Nanobody variants against an ABM domain-containing protein

The starting design is a 126-residue nanobody (VHH) modelled against an ABM domain-containing protein from the Terrabacteria group. Every structure and effect described here is a prediction, and none rests on a binding measurement.

Target sequence: MIVVRRTYVPNPGTGGSLLALVRQASEEMASAGFGKPRILRTAFGDHGTLITEQPWDSLADYDASRERVRATSAITQVFEQIYPLLAATHNTEVLIEVE

Starting nanobody: EVQLVESGGGLVQAGGSLRLFCAASGFSVTFAGMAWLRQAPGKRREWVADINDDGYTFYADSVKDRFTISRDNAKNTVSLQMNSLKPEDTAIYFCARQGMPVQFAERDNDPYYDYWGQGTQVTVSS

Predicted starting complex, target first:
């Protein structure tokens, strides 16, 4: 099993709007049949940073999903609203679960 | 080992076109954010364009509508199509991989990128 972690660093003053859109993106992922991401916010550390963690059965499943997600307009429309709120694009890490 | 190798630079007349390529090894461009930056003589390095792991593209205002970044997952390459070139586009062009974002890191800031190619020269003559 793998976990895809994404890190979003909002522009000043956009944290609430970013959180609302990240929640919406998570619902659209679930509605499209993907795993629903966990949404985390920093308690300490980089203020305003949001983190999502989304489980996948394998790297092959995640890799195969990239075209389907990009083709899902309900998801892409939400992400198009997210990116203007960020200082840059999100960062993505692909983590392998260790026994 | 992560390696980025740029190619496709050269001399071109103003109004012309050029296509740059960045060959990646040691990781898959499918799972990474990738960027082009440039450095003109006597100037700071500046961000030109990037493409994230989801395929969304972003451009600096100075190149918007003239440059196109694209990714070929099968060849593990990123390219930059540069049209309507101007003498102001003369620079060394670098391919870079986006790293972990930190607070206040921006596209123009070197710490935003964790690995860099050696660069390819683009010269646009009048």
């Amino acid at each position: 099993m793998i976990v895809v972690r994404r890190t979003y660093v909002p522009n000043p003053g956009t944290g609430g709007s970013l959180l609302a859109l990240v929640r919406q993106a998570s619902e659209e992922m679930a509605s499209a049949g993907f795993g629903k991401p966990r949404i985390l916010r920093t308690a300490f550390g980089d203020h305003g940073t949001l983190i999502t963690e989304q489980p996948w059965d394998s790297l092959a499943d995640y890799d195969a999903s990239r075209e389907r997600v990009r083709a899902t307009s309900a998801i892409t429309q939400v992400f198009e609203q997210i990116y203007p709120l960020l200082a840059a694009t999100h960062n993505t890490e692909v983590l392998i679960e260790v026994e | 080992e992560v390696q980025l190798v740029e190619s496709g630079g050269g001399l071109v007349q103003a109004g012309g076109s050029l296509r740059l390529f960045c060959a990646a090894s040691g990781f898959s461009v499918t799972f990474a954010g990738m960027a082009w930056l440039r450095q003109a003589p006597g100037k700071r390095r500046e961000w030109v364009a990037d493409i994230n792991d989801d395929g969304y593209t972003f451009y600096a205002d100075s190149v918007k509508d003239r440059f196109t970044i694209s990714r070929d997952n099968a060849k593990n390459t990123v390219s930059l199509q540069m049209n309507s070139l101007k003498p102001e586009d003369t620079a060394i062009y670098f391919c870079a991989r986006q790293g972990m974002p930190v607070q206040f890191a921006e596209r123009d800031n070197d710490p935003y990128y964790d690995y860099w190619g050696q660069g390819t020269q683009v010269t646009v003559s009048s």

Residues are numbered sequentially along each chain, not by an antibody scheme, and all mutations are in the binder.

In CDR1, F31 rests against target L59, Y62 and D63. In CDR2, N52 hydrogen-bonds to target Y83 and T89, D53 pairs with target R6 and hydrogen-bonds to H90 and T92, and D54 forms salt bridges with target R6 and R66. Binder Y56 lies across target T76, F79 and Y83, and binder F58 also meets Y83. In CDR3, P101 touches target N91, Q103 reaches target D46 and the H47 backbone, and R107 and Y112 lean on target A88.

Step 1. D54R, V102I and R107K together rank far worse than the start. No reliable pose emerges, so only the old contacts can be read. D54R puts a positive charge where an aspartate faced target R6 and R66, which makes repulsion plausible, though the other mutations may contribute.

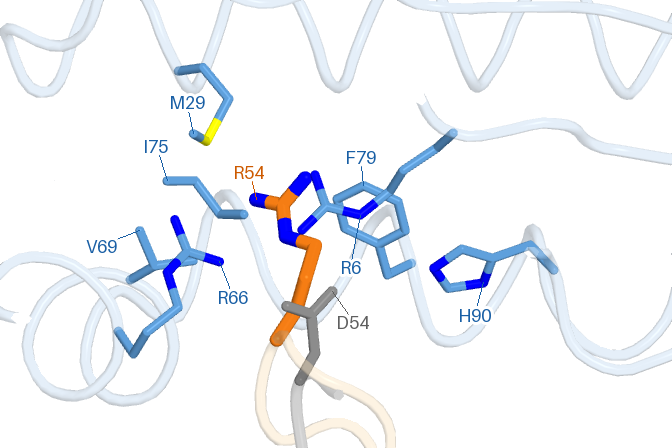
D54R near target R6, R66 and F79, with the old side chain in gray, the new one in orange and target residues in blue. In every panel, a dashed line is a polar contact in that particular model; the text goes by what most predictions agree on, which may be fewer bonds.

Step 2. N52D, G99F and V102P are computed to be strongly unfavorable, and the binder's placement becomes uncertain. N52D removes a hydrogen-bond donor beside target Y83 and T89. G99 and V102 only graze the target, but a bulky ring and a proline could reshape CDR3.

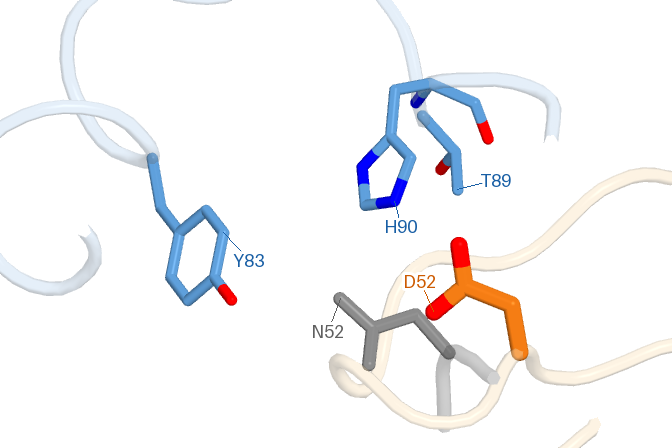
N52D beside target Y83, T89 and H90.

Step 3. N52Y, D53F and G99F are predicted to diminish binding sharply. The complex is not modelled with confidence. Large rings replace the short polar side chains that bonded to target Y83, T89, H90 and T92, so both crowding and lost hydrogen bonds are possible causes.

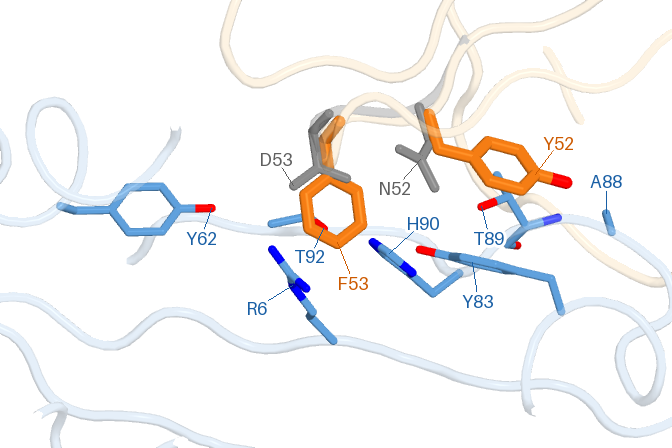
D53F and N52Y, laid onto the earlier pose, with target R6, Y83, H90 and T92.

Step 4. D53N, G55D and Q98Y rank worse than the start, with no dependable pose. Asparagine can still hydrogen-bond but lacks the charge that paired D53 with target R6. The other mutations add bulk where the binder only brushed target R70, T89 and N91, and the effects cannot be separated.

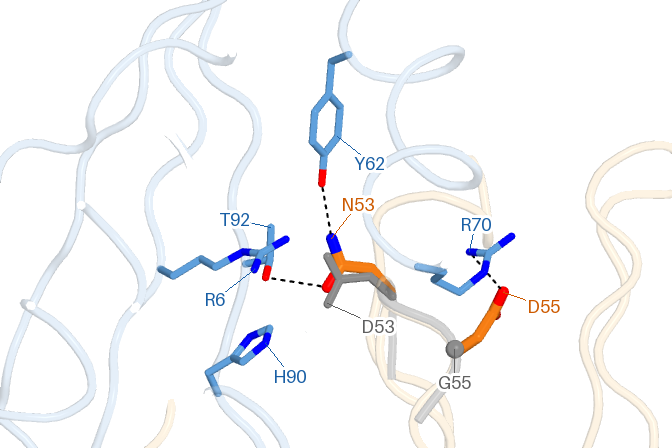
D53N and G55D with target R6, R70, H90 and T92.

Step 5. P101F alone is expected to hurt greatly. Proline sat against target N91, and the variant cannot be placed reliably. In this version of CDR3, the loop may need proline's rigidity or lack room for a phenyl ring.

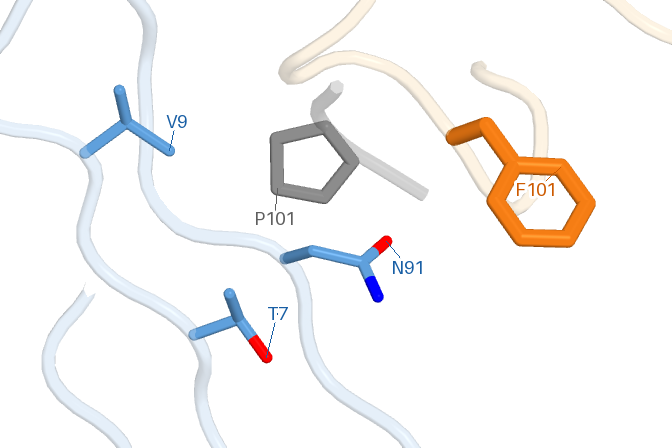
P101F near target T7, V9 and N91.

Step 6. Y56R, G99Y and R107K give a design that is far inferior by the score and has no settled pose. Y56R trades the ring covering target T76, F79 and Y83 for a flexible, charged chain, probably a poor match for that aromatic patch. The CDR3 mutations may add to the loss.

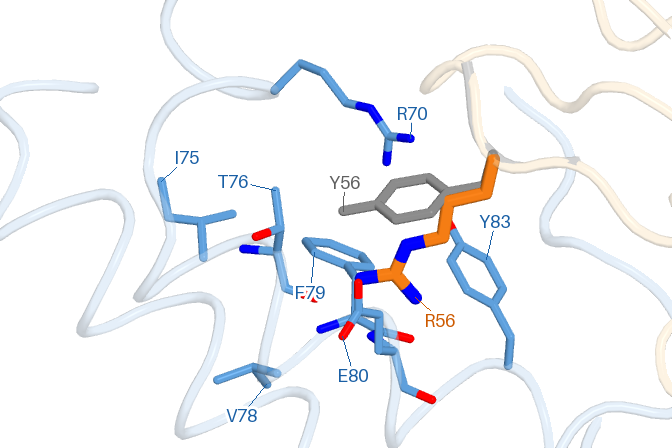
Y56R, laid onto the earlier pose, with target T76, F79 and Y83.

Step 7. D54T with F58Y ranks far worse, leaving the binding geometry unresolved. Threonine cannot form the salt bridges to target R6 and R66, and tyrosine adds a hydroxyl to the ring that met target Y83. Either could be responsible.

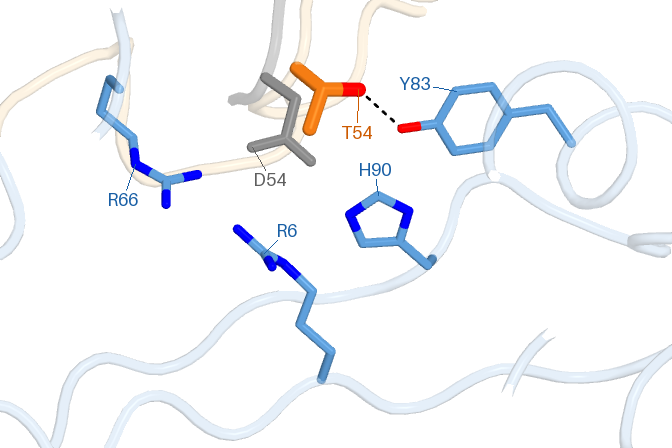
D54T among target R6, R66, Y83 and H90.

Step 8. D53N, D54E and R107K are computed to be highly unfavorable, and no trustworthy pose results. Each is chemically mild, but together they remove a charge near target R6, lengthen the neighbouring acid and alter the side chain resting on target A88.

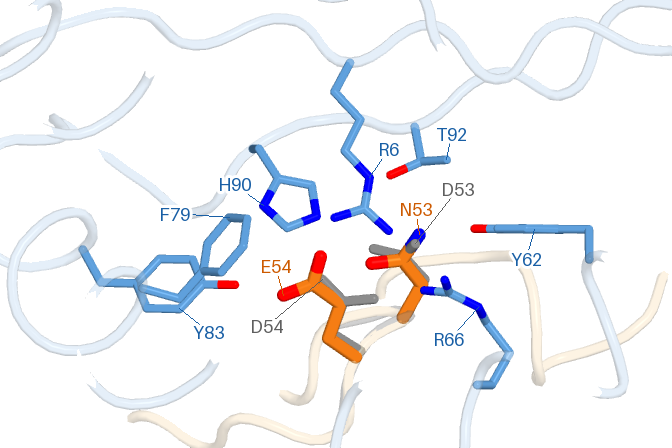
D53N and D54E, laid onto the earlier pose, with target R6, R66, H90 and T92.

Step 9. F58H is predicted to diminish binding greatly, so the start remains the best design so far. The variant's placement is unclear. Histidine is smaller and more polar than phenylalanine, which suggests that target Y83 is better served by a nonpolar ring here.

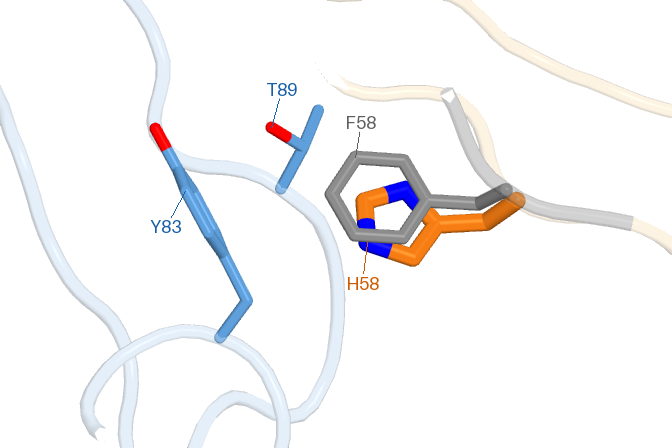
F58H beside target Y83 and T89.

Step 10. Q103P with F104I ranks far better and becomes the best design so far. The pose shifts, and residue 103 leaves target D46 and H47 to skim A87 and A88. Whereas F104 had no lasting contact, I104 nestles against target A87 and A88 and forms a backbone-to-backbone hydrogen bond with A87. Binder T30 and D54 gain hydrogen bonds to target D63 and Y83, respectively. Binder N52 leaves target T89 for H90, and Y112 releases target A88. Proline may hold the loop so that isoleucine can reach the alanines, but neither mutation is tested alone.

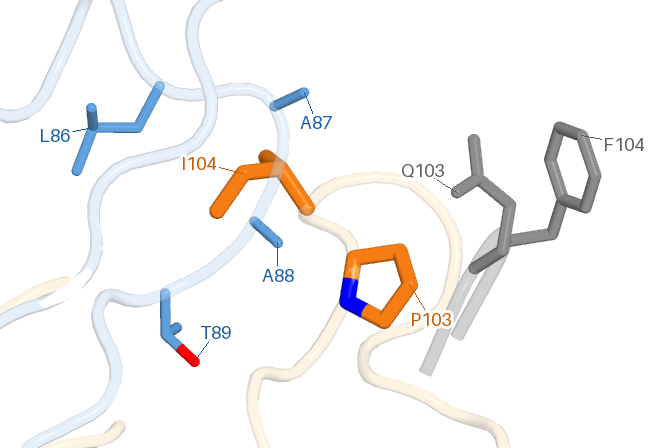
F104I and Q103P with target L86, A87, A88 and T89, the old binder laid onto the new pose.

Step 11. I104T is expected to hurt badly relative to the step 10 design. The backbone bond to target A87 survives and threonine adds its own hydrogen bond there, but the packing against A87 and A88 disappears. Elsewhere, binder Y56 gains a bond to the target T76 backbone, while the G55 backbone loses one to target R70. Nonpolar contact with the alanines appears to be worth more than an extra polar bond.

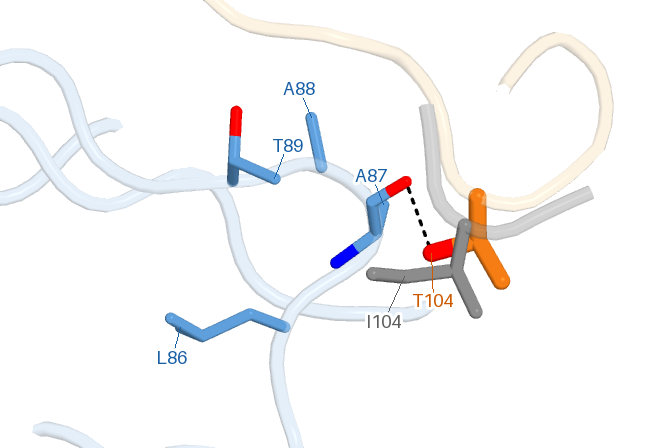
I104T beside target A87 and A88.

Step 12. Y56L with F58N is far inferior by the score. In the best design so far, Y56 spans target R70, T76, F79, E80 and Y83, whereas leucine reaches only Y83. N58 makes no stable contact, and the bonds from binder N52 to target Y83 and from G55 to target R70 vanish. New contacts, including a bond from Q98 to target T89, apparently cannot make up for the lost aromatic surface.

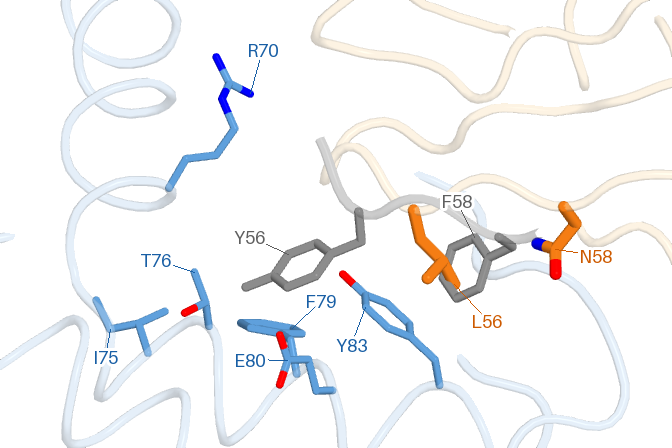
Y56L and F58N with target R70, T76, F79, E80 and Y83.

Step 13. F31W, Y56L and P101Y rank far worse. W31 gains a hydrogen bond to target D63 but loses L59, L56 touches only target E80, and residue 101 moves from target N91 to V9. Binder R71 also comes close to the like-charged target R70. Reduced coverage at position 56 recurs from step 12 and is a reasonable suspect, though it is never isolated.

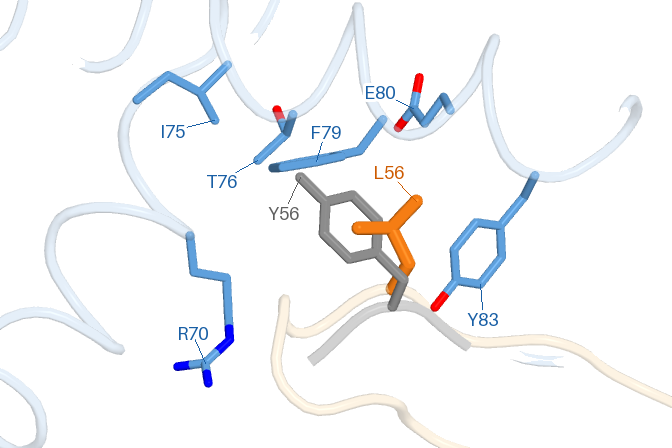
Y56L with target R70, F79, E80 and Y83.

Step 14. R107H is computed to be very unfavorable. R107 makes only glancing contact with target T89, yet the histidine variant has no reliable pose. The contacts do not explain so large a loss.

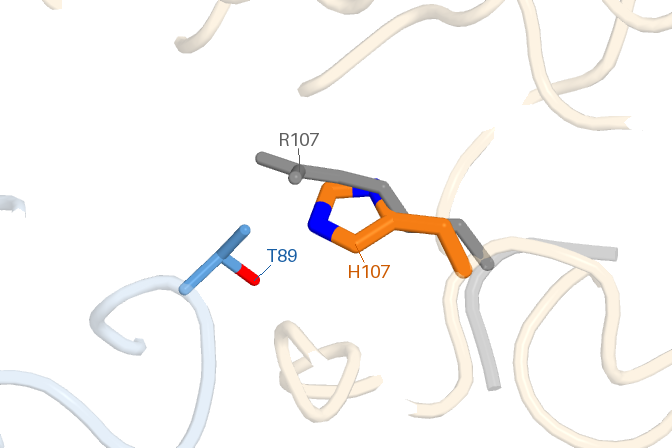
R107H near target T89.

Step 15. P101F is predicted to boost binding over the step 10 design and is carried forward. Phenylalanine keeps the contact with target N91 and extends to T7 and V9, while binder M100 and V102 settle against target N91 and T89, respectively. The same mutation ranks far worse in step 5. The two backgrounds differ only by Q103P and F104I, so the shifted pose probably gives the ring room.

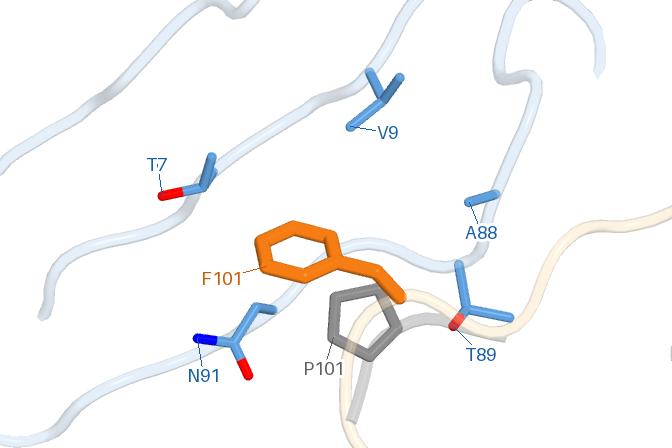
P101F with target T7, V9, T89 and N91.

Step 16. T30S, F31H and M100K together are superior by the score, and all three join the best design so far. S30 gives up a faint contact with target D63, and H31 exchanges packing against target L59, Y62 and D63 for a hydrogen bond to D63. K100 lies against target N91 as methionine did, and binder D53 loses its salt bridge to target R6. A polar partner may suit the acidic D63, but the gain belongs to the set as a whole.

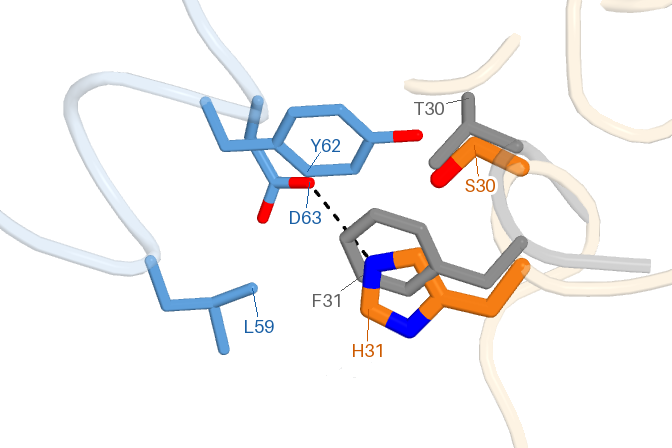
F31H and T30S with target L59, Y62 and D63.

Step 17. D54F ranks about level with the step 16 design and is not kept. The salt bridges to target R6 and R66 give way to packing against R6 and F79, while binder D53 regains its pairing with R6. These gains seem to offset the loss, so an acid at position 54 is not essential in this background.

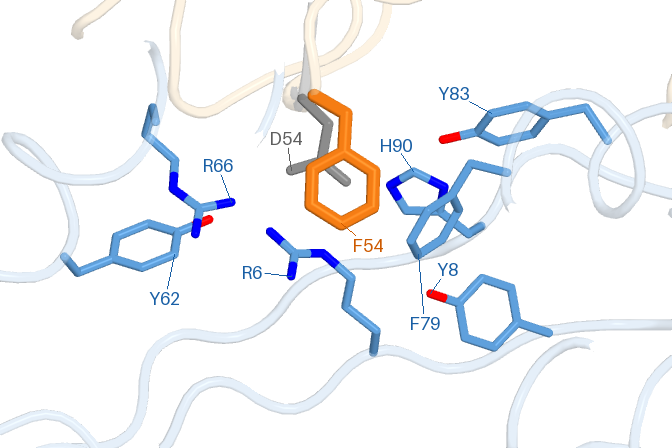
D54F among target R6, R66 and F79.

The best design overall is that of step 16, which carries T30S, F31H, M100K, P101F, Q103P and F104I. It ranks far better than the start, and its interface is predicted with confidence.

Final nanobody: EVQLVESGGGLVQAGGSLRLFCAASGFSVSHAGMAWLRQAPGKRREWVADINDDGYTFYADSVKDRFTISRDNAKNTVSLQMNSLKPEDTAIYFCARQGKFVPIAERDNDPYYDYWGQGTQVTVSS

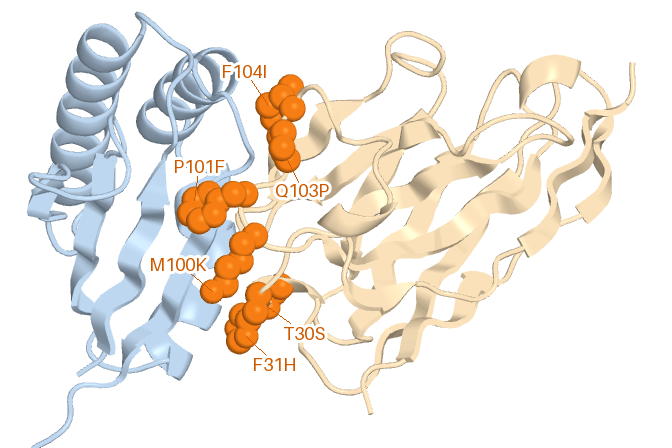
The whole final complex, with the target in pale blue, the binder in pale orange and side chains that differ from the start as orange spheres.

Against this target, the predictions favor a CDR3 that pairs backbone to backbone with the target loop, V102 with T89 and I104 with A87. They favor nonpolar isoleucine at binder position 104, alongside proline at 103, to cover target A87 and A88. With that pair in place, phenylalanine at 101 can reach across target T7, V9 and N91.

In CDR2, the favored residues are aromatic Y56 and F58 against the helical surface around target F79 and Y83, and short polar N52 and D53 bonding to target Y83, H90 and T92. Position 54 accepts either aspartate facing the target arginines or phenylalanine against R6 and F79. In CDR1, histidine at 31 bonds to target D63 and is favored in company with S30 and K100.

The predictions argue most directly against threonine at 104, histidine at 58 or 107, and phenylalanine at 101 in the original loop. With less certainty, because these changes come only in combinations, they also discourage arginine at 54, loss of the ring at 56, and large rings at 52, 53 or 99.